# Mutating a minibinder against a Mobiluncus MarR family regulator

The target is a MarR family transcriptional regulator from Mobiluncus.

Target sequence: MSEVAKVDKERSALSEQLVYEFHRLVFSANNLIANISADLGMHGKDGDGLLMIWRSEIAGKPLSPSELADGLHITRAAASYLVDRLVNLGYISRQTDPEDRRRAVLRIAESGDKLGHNFVGSVNVDLNGVFADRSNQEIKQFTEMLSEFTDQIGESHHTKSSPKPHKNQ

Starting minibinder: MEETPEDIILEVFIELLDLKDKSQEYFKKQLEDALKKSDSGSEKSKKLKELLEAVEEAEEQDENDFEDYFEIFEEIRKQ

Computed backbone of the complex, before any changes:
């Protein structure tokens, strides 16, 4: 009983620290995107929107402007302004969905794709130093745990359907 | 697709960005709970109230970077 109680308290403390570090990481990631976005002439959620469109491109399921608005939790009017800014910067284009000519979809332009790859490359160089002593399996397990945590938070807030094709790749 | 460590780290990063609004909501609830539990009239309570007001203003301005507010909250919690 005493050994079980010690393990329960230790796990509770570790869980609290994990949640704290998780939120620190989320805020740090958000801050990095905001700083890069500002340096590139973007506003507010422009960088977030570009990353969502890039992710949708990688997944092979391009977003409509309405779906982007839903994903960013902004109005359709705000999403329209955001899309216009990213088009004017040359990072995305509006195209017709080849499966439904009435549906507009957002595609990554060459400069937007290059920007996304440069961003990932820069972050990856920094992280290689941090994870230098970790095995590929450890990194994969960490990635899977974070993905599962993200999915659970999304479902508890009633914001999206459970099945999402955001994890292929 | 390519399953290098870099590709795996990219997927983690993108998924962490999806949590931005949820983490902001979670942080605000932590701050509100800490204020509710603080001794009314204390310096800690005053600092928490000022921080909550700043966070609420940041939300109205559609700011997306709450890292500084989170660091301030952690310093107040340790007092």
């Amino acid at each position: 009983m005493s050994e079980v109680a010690k393990v329960d308290k230790e796990r509770s403390a570790l869980s609290e620290q994990l949640v704290y570090e998780f939120h620190r990481l989320v805020f740090s990631a958000n801050n990095l995107i905001a700083n890069i976005s500002a340096d590139l002439g973007m506003h507010g959620k422009d960088g977030d929107g570009l990353l969502m469109i890039w992710r949708s491109e990688i997944a092979g399921k391009p977003l409509s402007p309405s779906e982007l608005a839903d994903g960013l939790h902004i109005t359709r009017a705000a999403a329209s302004y955001l899309v216009d800014r990213l088009v004017n910067l040359g990072y995305i284009s509006r195209q017709t969905d080849p499966e439904d000519r009435r549906r507009a979809v957002l595609r990554i332009a060459e400069s937007g794709d290059k920007l996304g790859h440069n961003f990932v490359g820069s972050v990856n160089v920094d992280l290689n130093g941090v994870f230098a002593d970790r095995s590929n399996q450890e990194i994969k397990q960490f990635t899977e745990m974070l993905s599962e945590f993200t999915d659970q938070i999304g479902e508890s807030h009633h914001t999206k359907s459970s099945p999402k094709p955001h994890k292929n790749q | 697709m390519e399953e290098t460590p870099e590709d795996i780290i990219l997927e983690v990063f993108i998924e962490l960005l999806d949590l931005k609004d949820k983490s902001q909501e979670y942080f605000k609830k932590q701050l509100e709970d800490a204020l509710k539990k603080s001794d009314s009239g204390s310096e800690k309570s005053k600092k928490l109230k000022e921080l909550l007001e700043a966070v609420e203003e940041a939300e109205e301005q559609d700011e997306n970077d709450f890292e500084d507010y989170f660091e301030i909250f952690e310093e107040i919690r340790k007092q």

All structures and binding effects described here are model predictions rather than measurements, and experiments could show otherwise.

## Trial 1: I8L + K20F

With I8L + K20F, predicted affinity falls sharply, and the starting design remains the baseline. In that design, binder Ile8 rests against the target's Lys140 and Thr143, while binder Lys20 lies along target Asn30 and forms a salt bridge with Asp48. The variant cannot be placed reliably, so its contacts are unknown. Phenylalanine brings a rigid, uncharged ring to a polar site, a plausible source of trouble, but its effect cannot be separated from that of I8L.

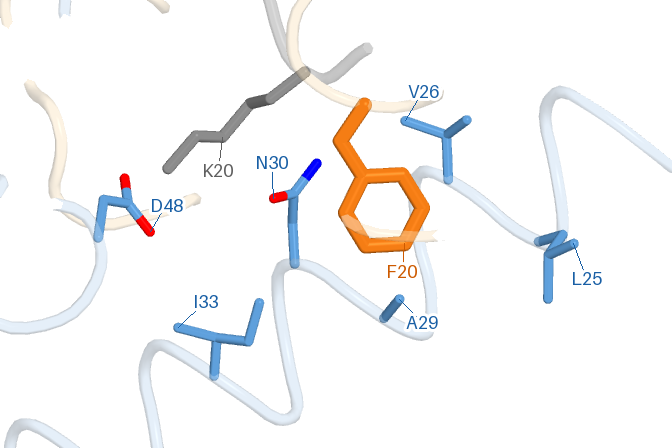
K20F near target Asn30, Ile33 and Asp48, with the old side chain in gray, the new one in orange and target residues in blue. Throughout, dashed lines are the polar contacts of just the one model drawn; a bond that most other predictions lack is treated as absent in the text.

## Trial 2: F70G + E74D

F70G + E74D is inferior to the baseline by the score and is set aside. Binder Phe70, in the third helix, covers the target's Tyr20, His23, Arg24 and Phe27, and binder Glu74 also touches Tyr20. No dependable binding mode emerges for the variant. Glycine removes the covering side chain and tends to loosen helices, while aspartate has less reach than glutamate; either change could weaken this patch.

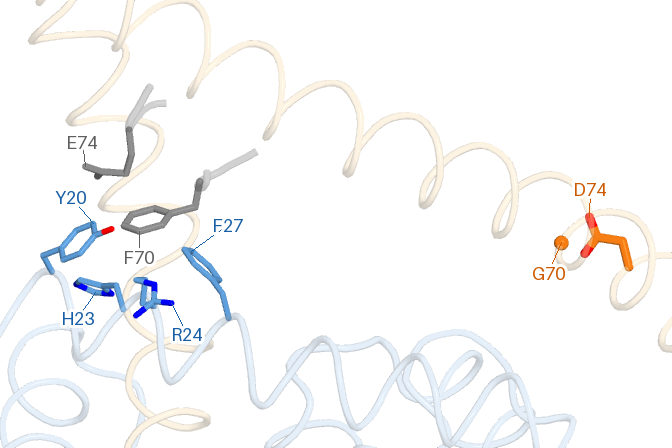
F70G + E74D, laid onto the baseline pose, with target Tyr20, His23, Arg24 and Phe27.

## Trial 3: I14N + F27Y

Predicted affinity falls with I14N + F27Y, leaving the baseline unchanged. Binder Ile14 leans against target Arg55, and the binder's Phe27 meets the target's own Phe27. Both mutations add polar groups to nonpolar side chains, and such groups are costly to bury without hydrogen-bond partners. The variant's position is too uncertain to confirm that reading or to single out either mutation.

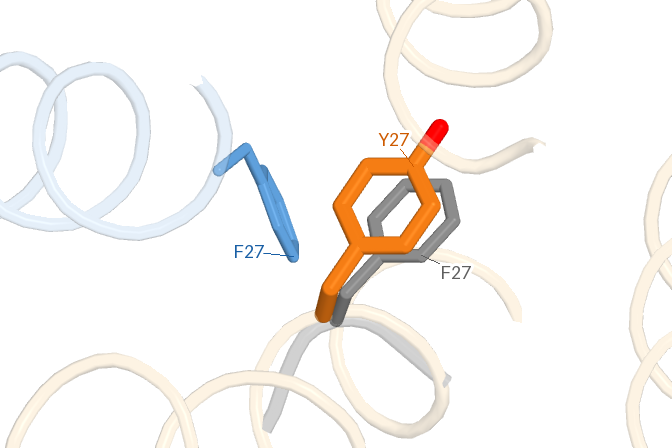
F27Y, laid onto the baseline pose, beside target Phe27.

## Trial 4: S23R + E74N

The pair S23R + E74N is far inferior by the score and is dropped. Binder Ser23 sits against the target's Val26 and Phe27 and hydrogen-bonds to His23; binder Glu74 contacts target Tyr20. Arginine may be too large for the space that serine fills. This remains an inference, because the variant has no trustworthy placement and position 74 changes too.

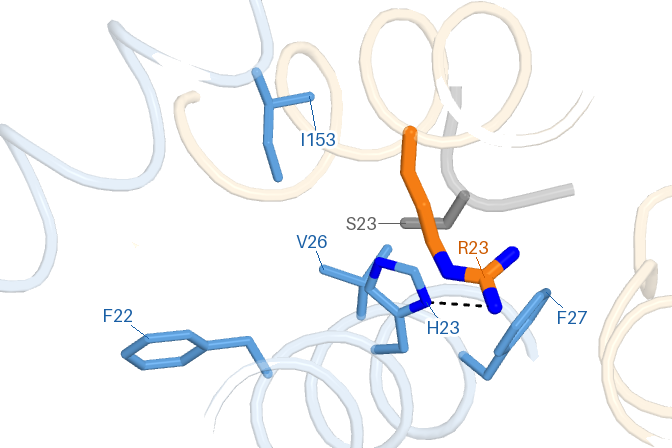
S23R among target Phe22, His23, Val26, Phe27 and Ile153.

## Trial 5: F70L

F70L raises predicted affinity and becomes the baseline. Binder Leu70 touches the same target residues as the phenylalanine it replaces: Tyr20, His23, Arg24 and Phe27. The binder as a whole, however, shifts. Its Leu10, Ile14 and Leu17 gain contacts with target Arg55, Met52 and Asn30, respectively, while its Ile8 and Val12 leave target Thr143 and its Glu15 loses a hydrogen bond to target Ser147. Leucine preserves nonpolar cover, and the benefit may come from reseating the first helix more than from any local improvement.

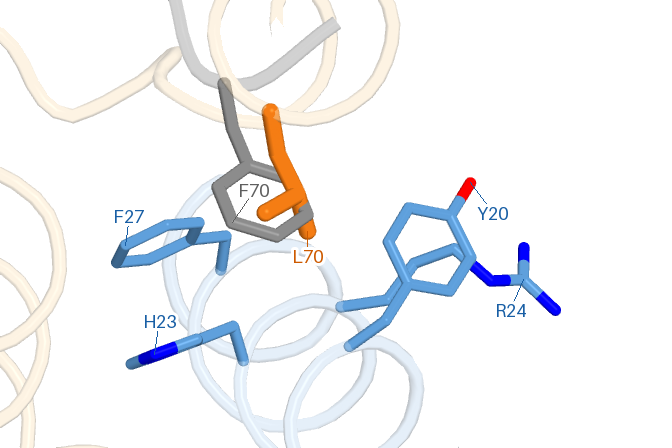
F70L against target Tyr20, His23, Arg24 and Phe27.

## Trial 6: Y26W + E67Y

Y26W + E67Y is superior by the score, and both mutations are carried forward. Binder Trp26 keeps the tyrosine's contacts with target Val19 and His23 and also reaches Tyr20. At binder position 67, glutamate's hydrogen bond to target Ser28 gives way to one from tyrosine to Arg24, with the ring lying across Arg24, Phe27 and Ser28. Nearby, binder Leu19 gains target Phe22, and binder Leu70 loses target Phe27. Broader aromatic cover of this target helix is a likely explanation, though neither mutation is tested alone.

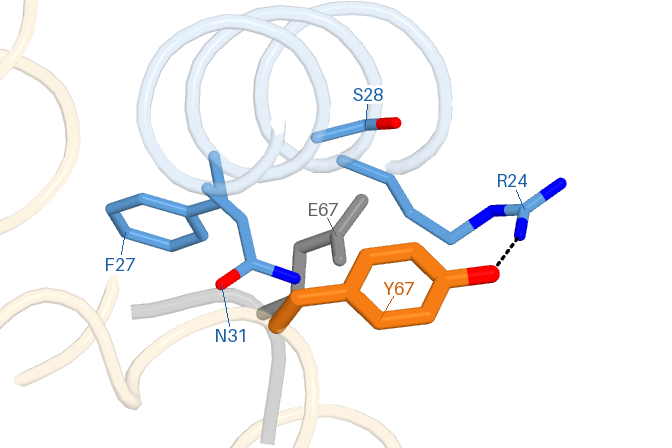
E67Y beside target Arg24, Phe27, Ser28 and Asn31.

## Trial 7: L16A + D18E

Predicted affinity rises with L16A + D18E, which becomes the baseline. Binder Ala16 gives up leucine's contacts with the target's Leu25, Val26 and Ala29, but retains the backbone hydrogen bond to Asn30. Binder Asp18 hydrogen-bonds to target His73, whereas the longer Glu18 forms a salt bridge with Arg55. Binder Leu17 loses its contact with target Asn30. The charge pair may offset the lost packing, or alanine may relieve crowding; the paired mutations leave this open.

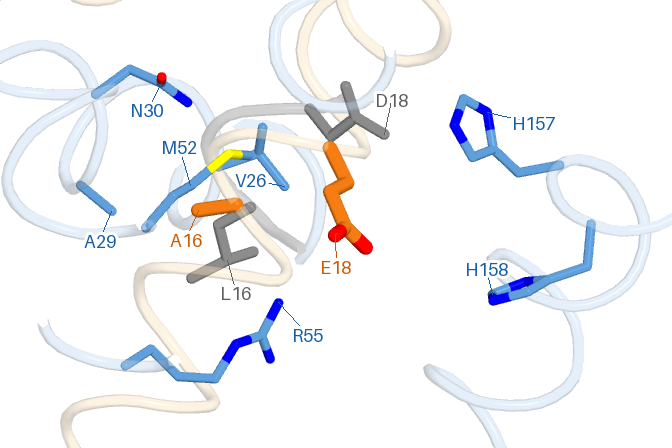
L16A + D18E, with target Val26, Ala29, Asn30, Met52 and Arg55.

## Trial 8: I14A

I14A lowers predicted affinity and is not retained. Binder Ile14 spans the target's Leu51, Met52 and Arg55, but alanine reaches only Arg55. A new contact between binder Leu10 and target Ile58 does not make up the difference. Since this is a single mutation, it offers direct support for a sizeable side chain at position 14, probably to cover the nonpolar surface of target Leu51 and Met52.

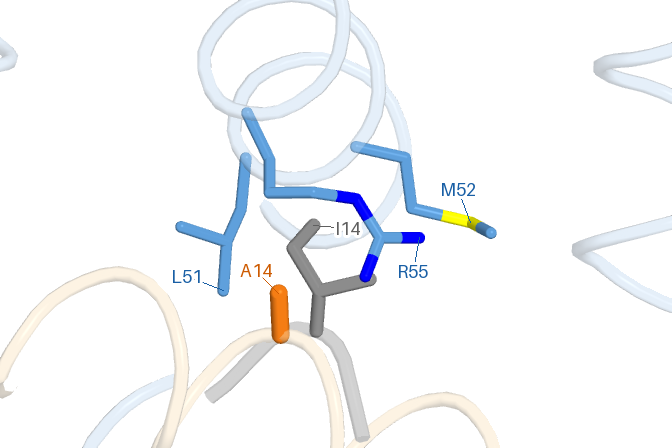
I14A facing target Leu51, Met52 and Arg55.

## Trial 9: E11D + F66E

A steep fall in predicted affinity follows E11D + F66E, and the baseline stands. Binder Glu11 forms a salt bridge with target Arg55, and binder Phe66 contacts target Phe27; neither replacement holds a lasting contact. Binder Tyr67 also loses its hold on target Arg24 and Phe27. The third helix finds other contacts, Tyr69 with target Phe27 and both Phe73 and Arg77 with target Tyr20, but these do not compensate. Shortening the acid and replacing a ring with a charge could both contribute.

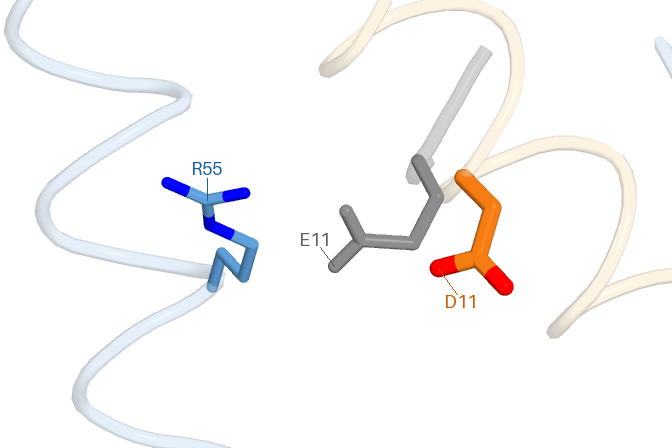
E11D near target Arg55.

## Trial 10: L17I + D65N

By the score, L17I + D65N is superior, and it takes over as the baseline. Binder Leu17 touches the target's Ile33, Asp48, Leu51 and Met52, while Ile17 keeps only Ile33 and Asp48. Its neighbours fill in: binder Phe13 gains target Leu51, and binder Glu18 gains target Met52. Further along, binder Leu10 picks up target Val120 as binder Ile9 leaves target Asn124. Isoleucine's different branching may let the helix settle better. Binder position 65, in a loop, has no persistent target contact in either form, although removing its charge could matter indirectly.

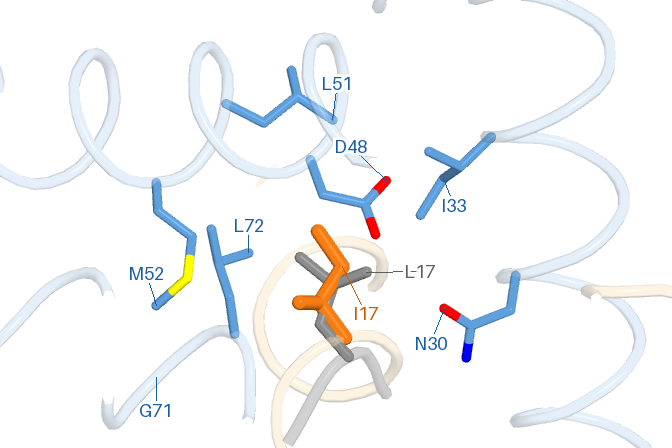
L17I among target Ile33, Asp48, Leu51 and Met52.

## Trial 11: L70F

L70F leaves predicted affinity about level, so the baseline keeps leucine. Either side chain contacts the target's Tyr20, Arg24 and Phe27. Elsewhere, binder Lys20 gains a salt bridge with target Asp48 and binder Asn64 engages target Gly44 and Lys45. In exchange, binder Glu18 loses target Met52 and His73, and binder Asp62 loses its salt bridge with target Lys45. Leucine's advantage in trial 5 thus appears to depend on the surrounding sequence.

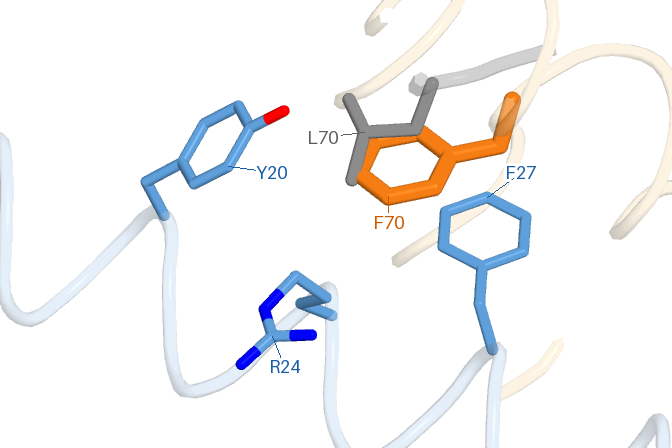
L70F against target Tyr20, Arg24 and Phe27.

## Trial 12: I17K

With I17K, predicted affinity falls heavily, and isoleucine stays. Binder Lys17 maintains the contacts with target Ile33 and Asp48, and even adds a salt bridge to Asp48 and a hydrogen bond to Asn30. However, binder Phe13 loses target Leu51, and binder Ile14 loses both Leu51 and Met52. The new polar bonds probably cannot repay the cost of partly burying a charge and disturbing the adjacent nonpolar cluster.

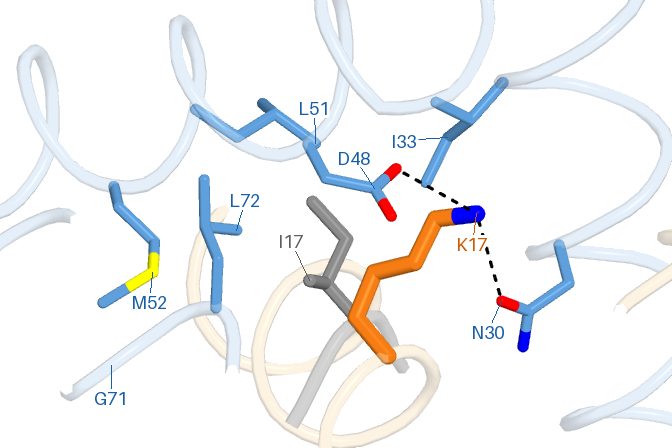
I17K among target Asn30, Ile33, Asp48, Leu51 and Met52.

## Trial 13: D7E + L70F

D7E + L70F is roughly equal to the baseline by the score and is not adopted. Binder Asp7 has no regular partner on the target, and Glu7 only grazes target Ile58. Binder Phe70 again matches leucine's contacts. The binder gains interactions with target Asn124, Asp48 and Gly44 while losing others with Val120, Leu51 and Met52. Given the similar result for L70F alone, the longer acid at position 7 seems to add little.

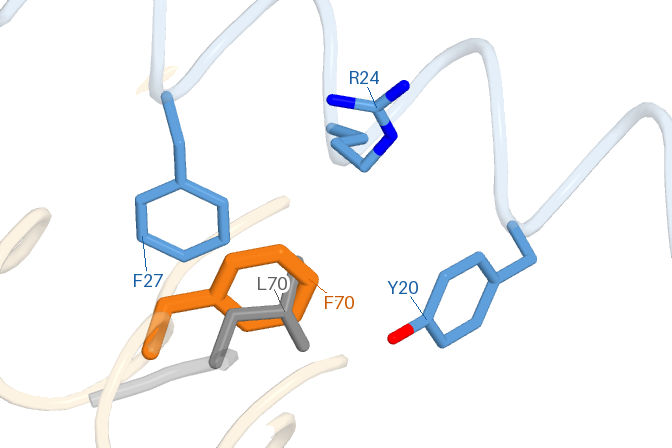
L70F, in the variant that also carries D7E, beside target Tyr20, Arg24 and Phe27.

## Trial 14: A34E

Predicted affinity hardly moves with A34E, and the baseline is unchanged. Binder position 34 lies in the first helix but away from the interface, and neither alanine nor glutamate engages the target consistently. The added charge is probably accommodated by solvent.

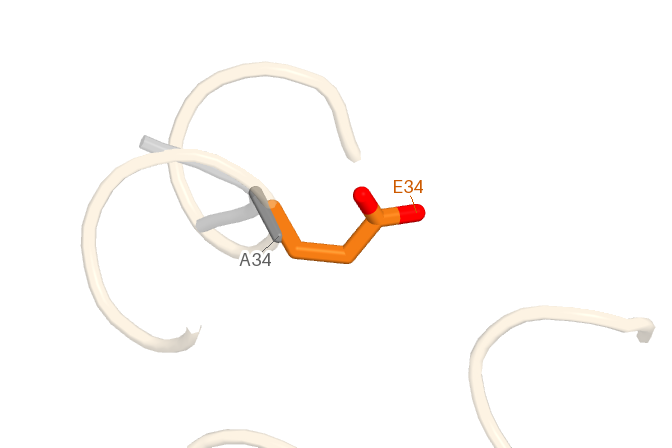
A34E, with no target residue close enough to be drawn.

## Trial 15: I14A + K20R

I14A + K20R is inferior by the score and is discarded. As in trial 8, binder Ala14 loses target Leu51 and Met52. Binder Lys20 lies against target Asn30, near the similarly charged Lys45; Arg20 stays near that charge but adds a hydrogen bond to Asn30 and a salt bridge with Asp48. Binder Glu15 gains a salt bridge with target Arg55 and binder Ile17 reaches target Met52, while binder Asp21 leaves target His73 and binder Tyr67 loses its hydrogen bond to target Arg24. I14A is unfavorable alone on an earlier baseline and may account for the decline, leaving arginine's own effect unresolved.

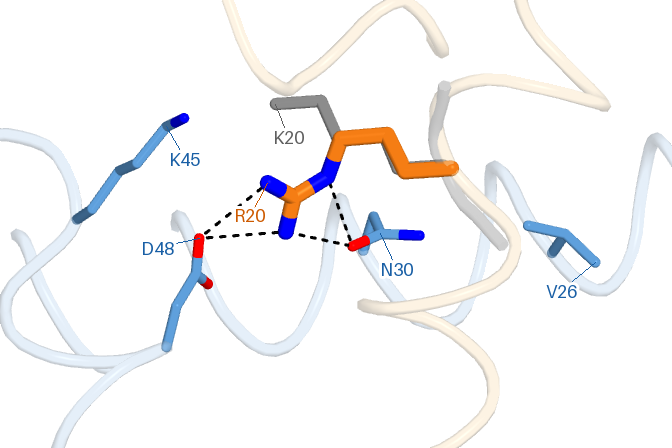
K20R near target Val26, Asn30, Lys45 and Asp48.

## The final design

The best design is the baseline from trial 10, carrying L16A + L17I + D18E + Y26W + D65N + E67Y + F70L. It is far superior to the start by the score, and its interface is predicted with confidence.

Final minibinder: MEETPEDIILEVFIEAIELKDKSQEWFKKQLEDALKKSDSGSEKSKKLKELLEAVEEAEEQDENNFYDYLEIFEEIRKQ

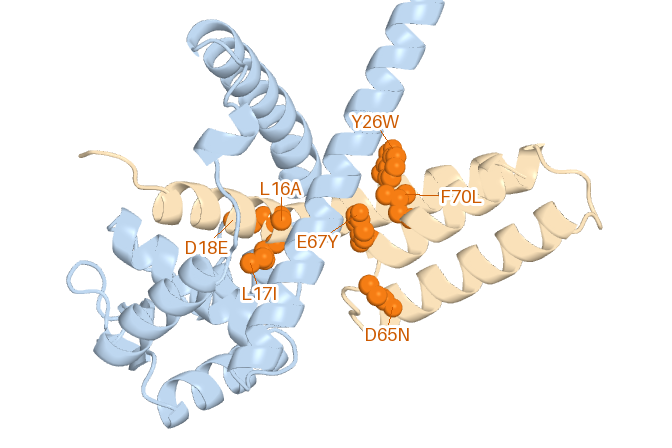
The final complex, with the target in pale blue, the binder in pale orange and side chains that differ from the start as orange spheres.

## What this target wants from a binder

The predictions favor two largely nonpolar patches. In the first, binder Leu10, Phe13, Ile14 and Ile17 cover a surface that includes the target's Ile33, Leu51, Met52, Phe119 and Val120. Single mutations support a substantial nonpolar side chain at 14 and an uncharged one at 17. In the second, binder Trp26, Phe27, Phe66 and Tyr67 spread aromatic rings over the target's Val19, Tyr20, His23, Arg24 and Phe27, joined by either leucine or phenylalanine at binder position 70.

Evidence for the other positions comes from paired mutations and is less certain. The favored design has small residues at binder positions 16 and 23, facing target Val26, and glutamates at 11 and 18, where Glu11 pairs with target Arg55 and Glu18 lies by target Met52 and His73. A long, basic side chain is retained at binder position 20, beside target Asn30.

The predictions argue most clearly against alanine at binder position 14 and lysine at 17. More tentatively, they disfavor a ring at 20, bulk at 23, glycine at 70, an acid at 66 and a shorter acid at 11. In these models, an extra salt bridge is a poor trade when it costs nonpolar packing.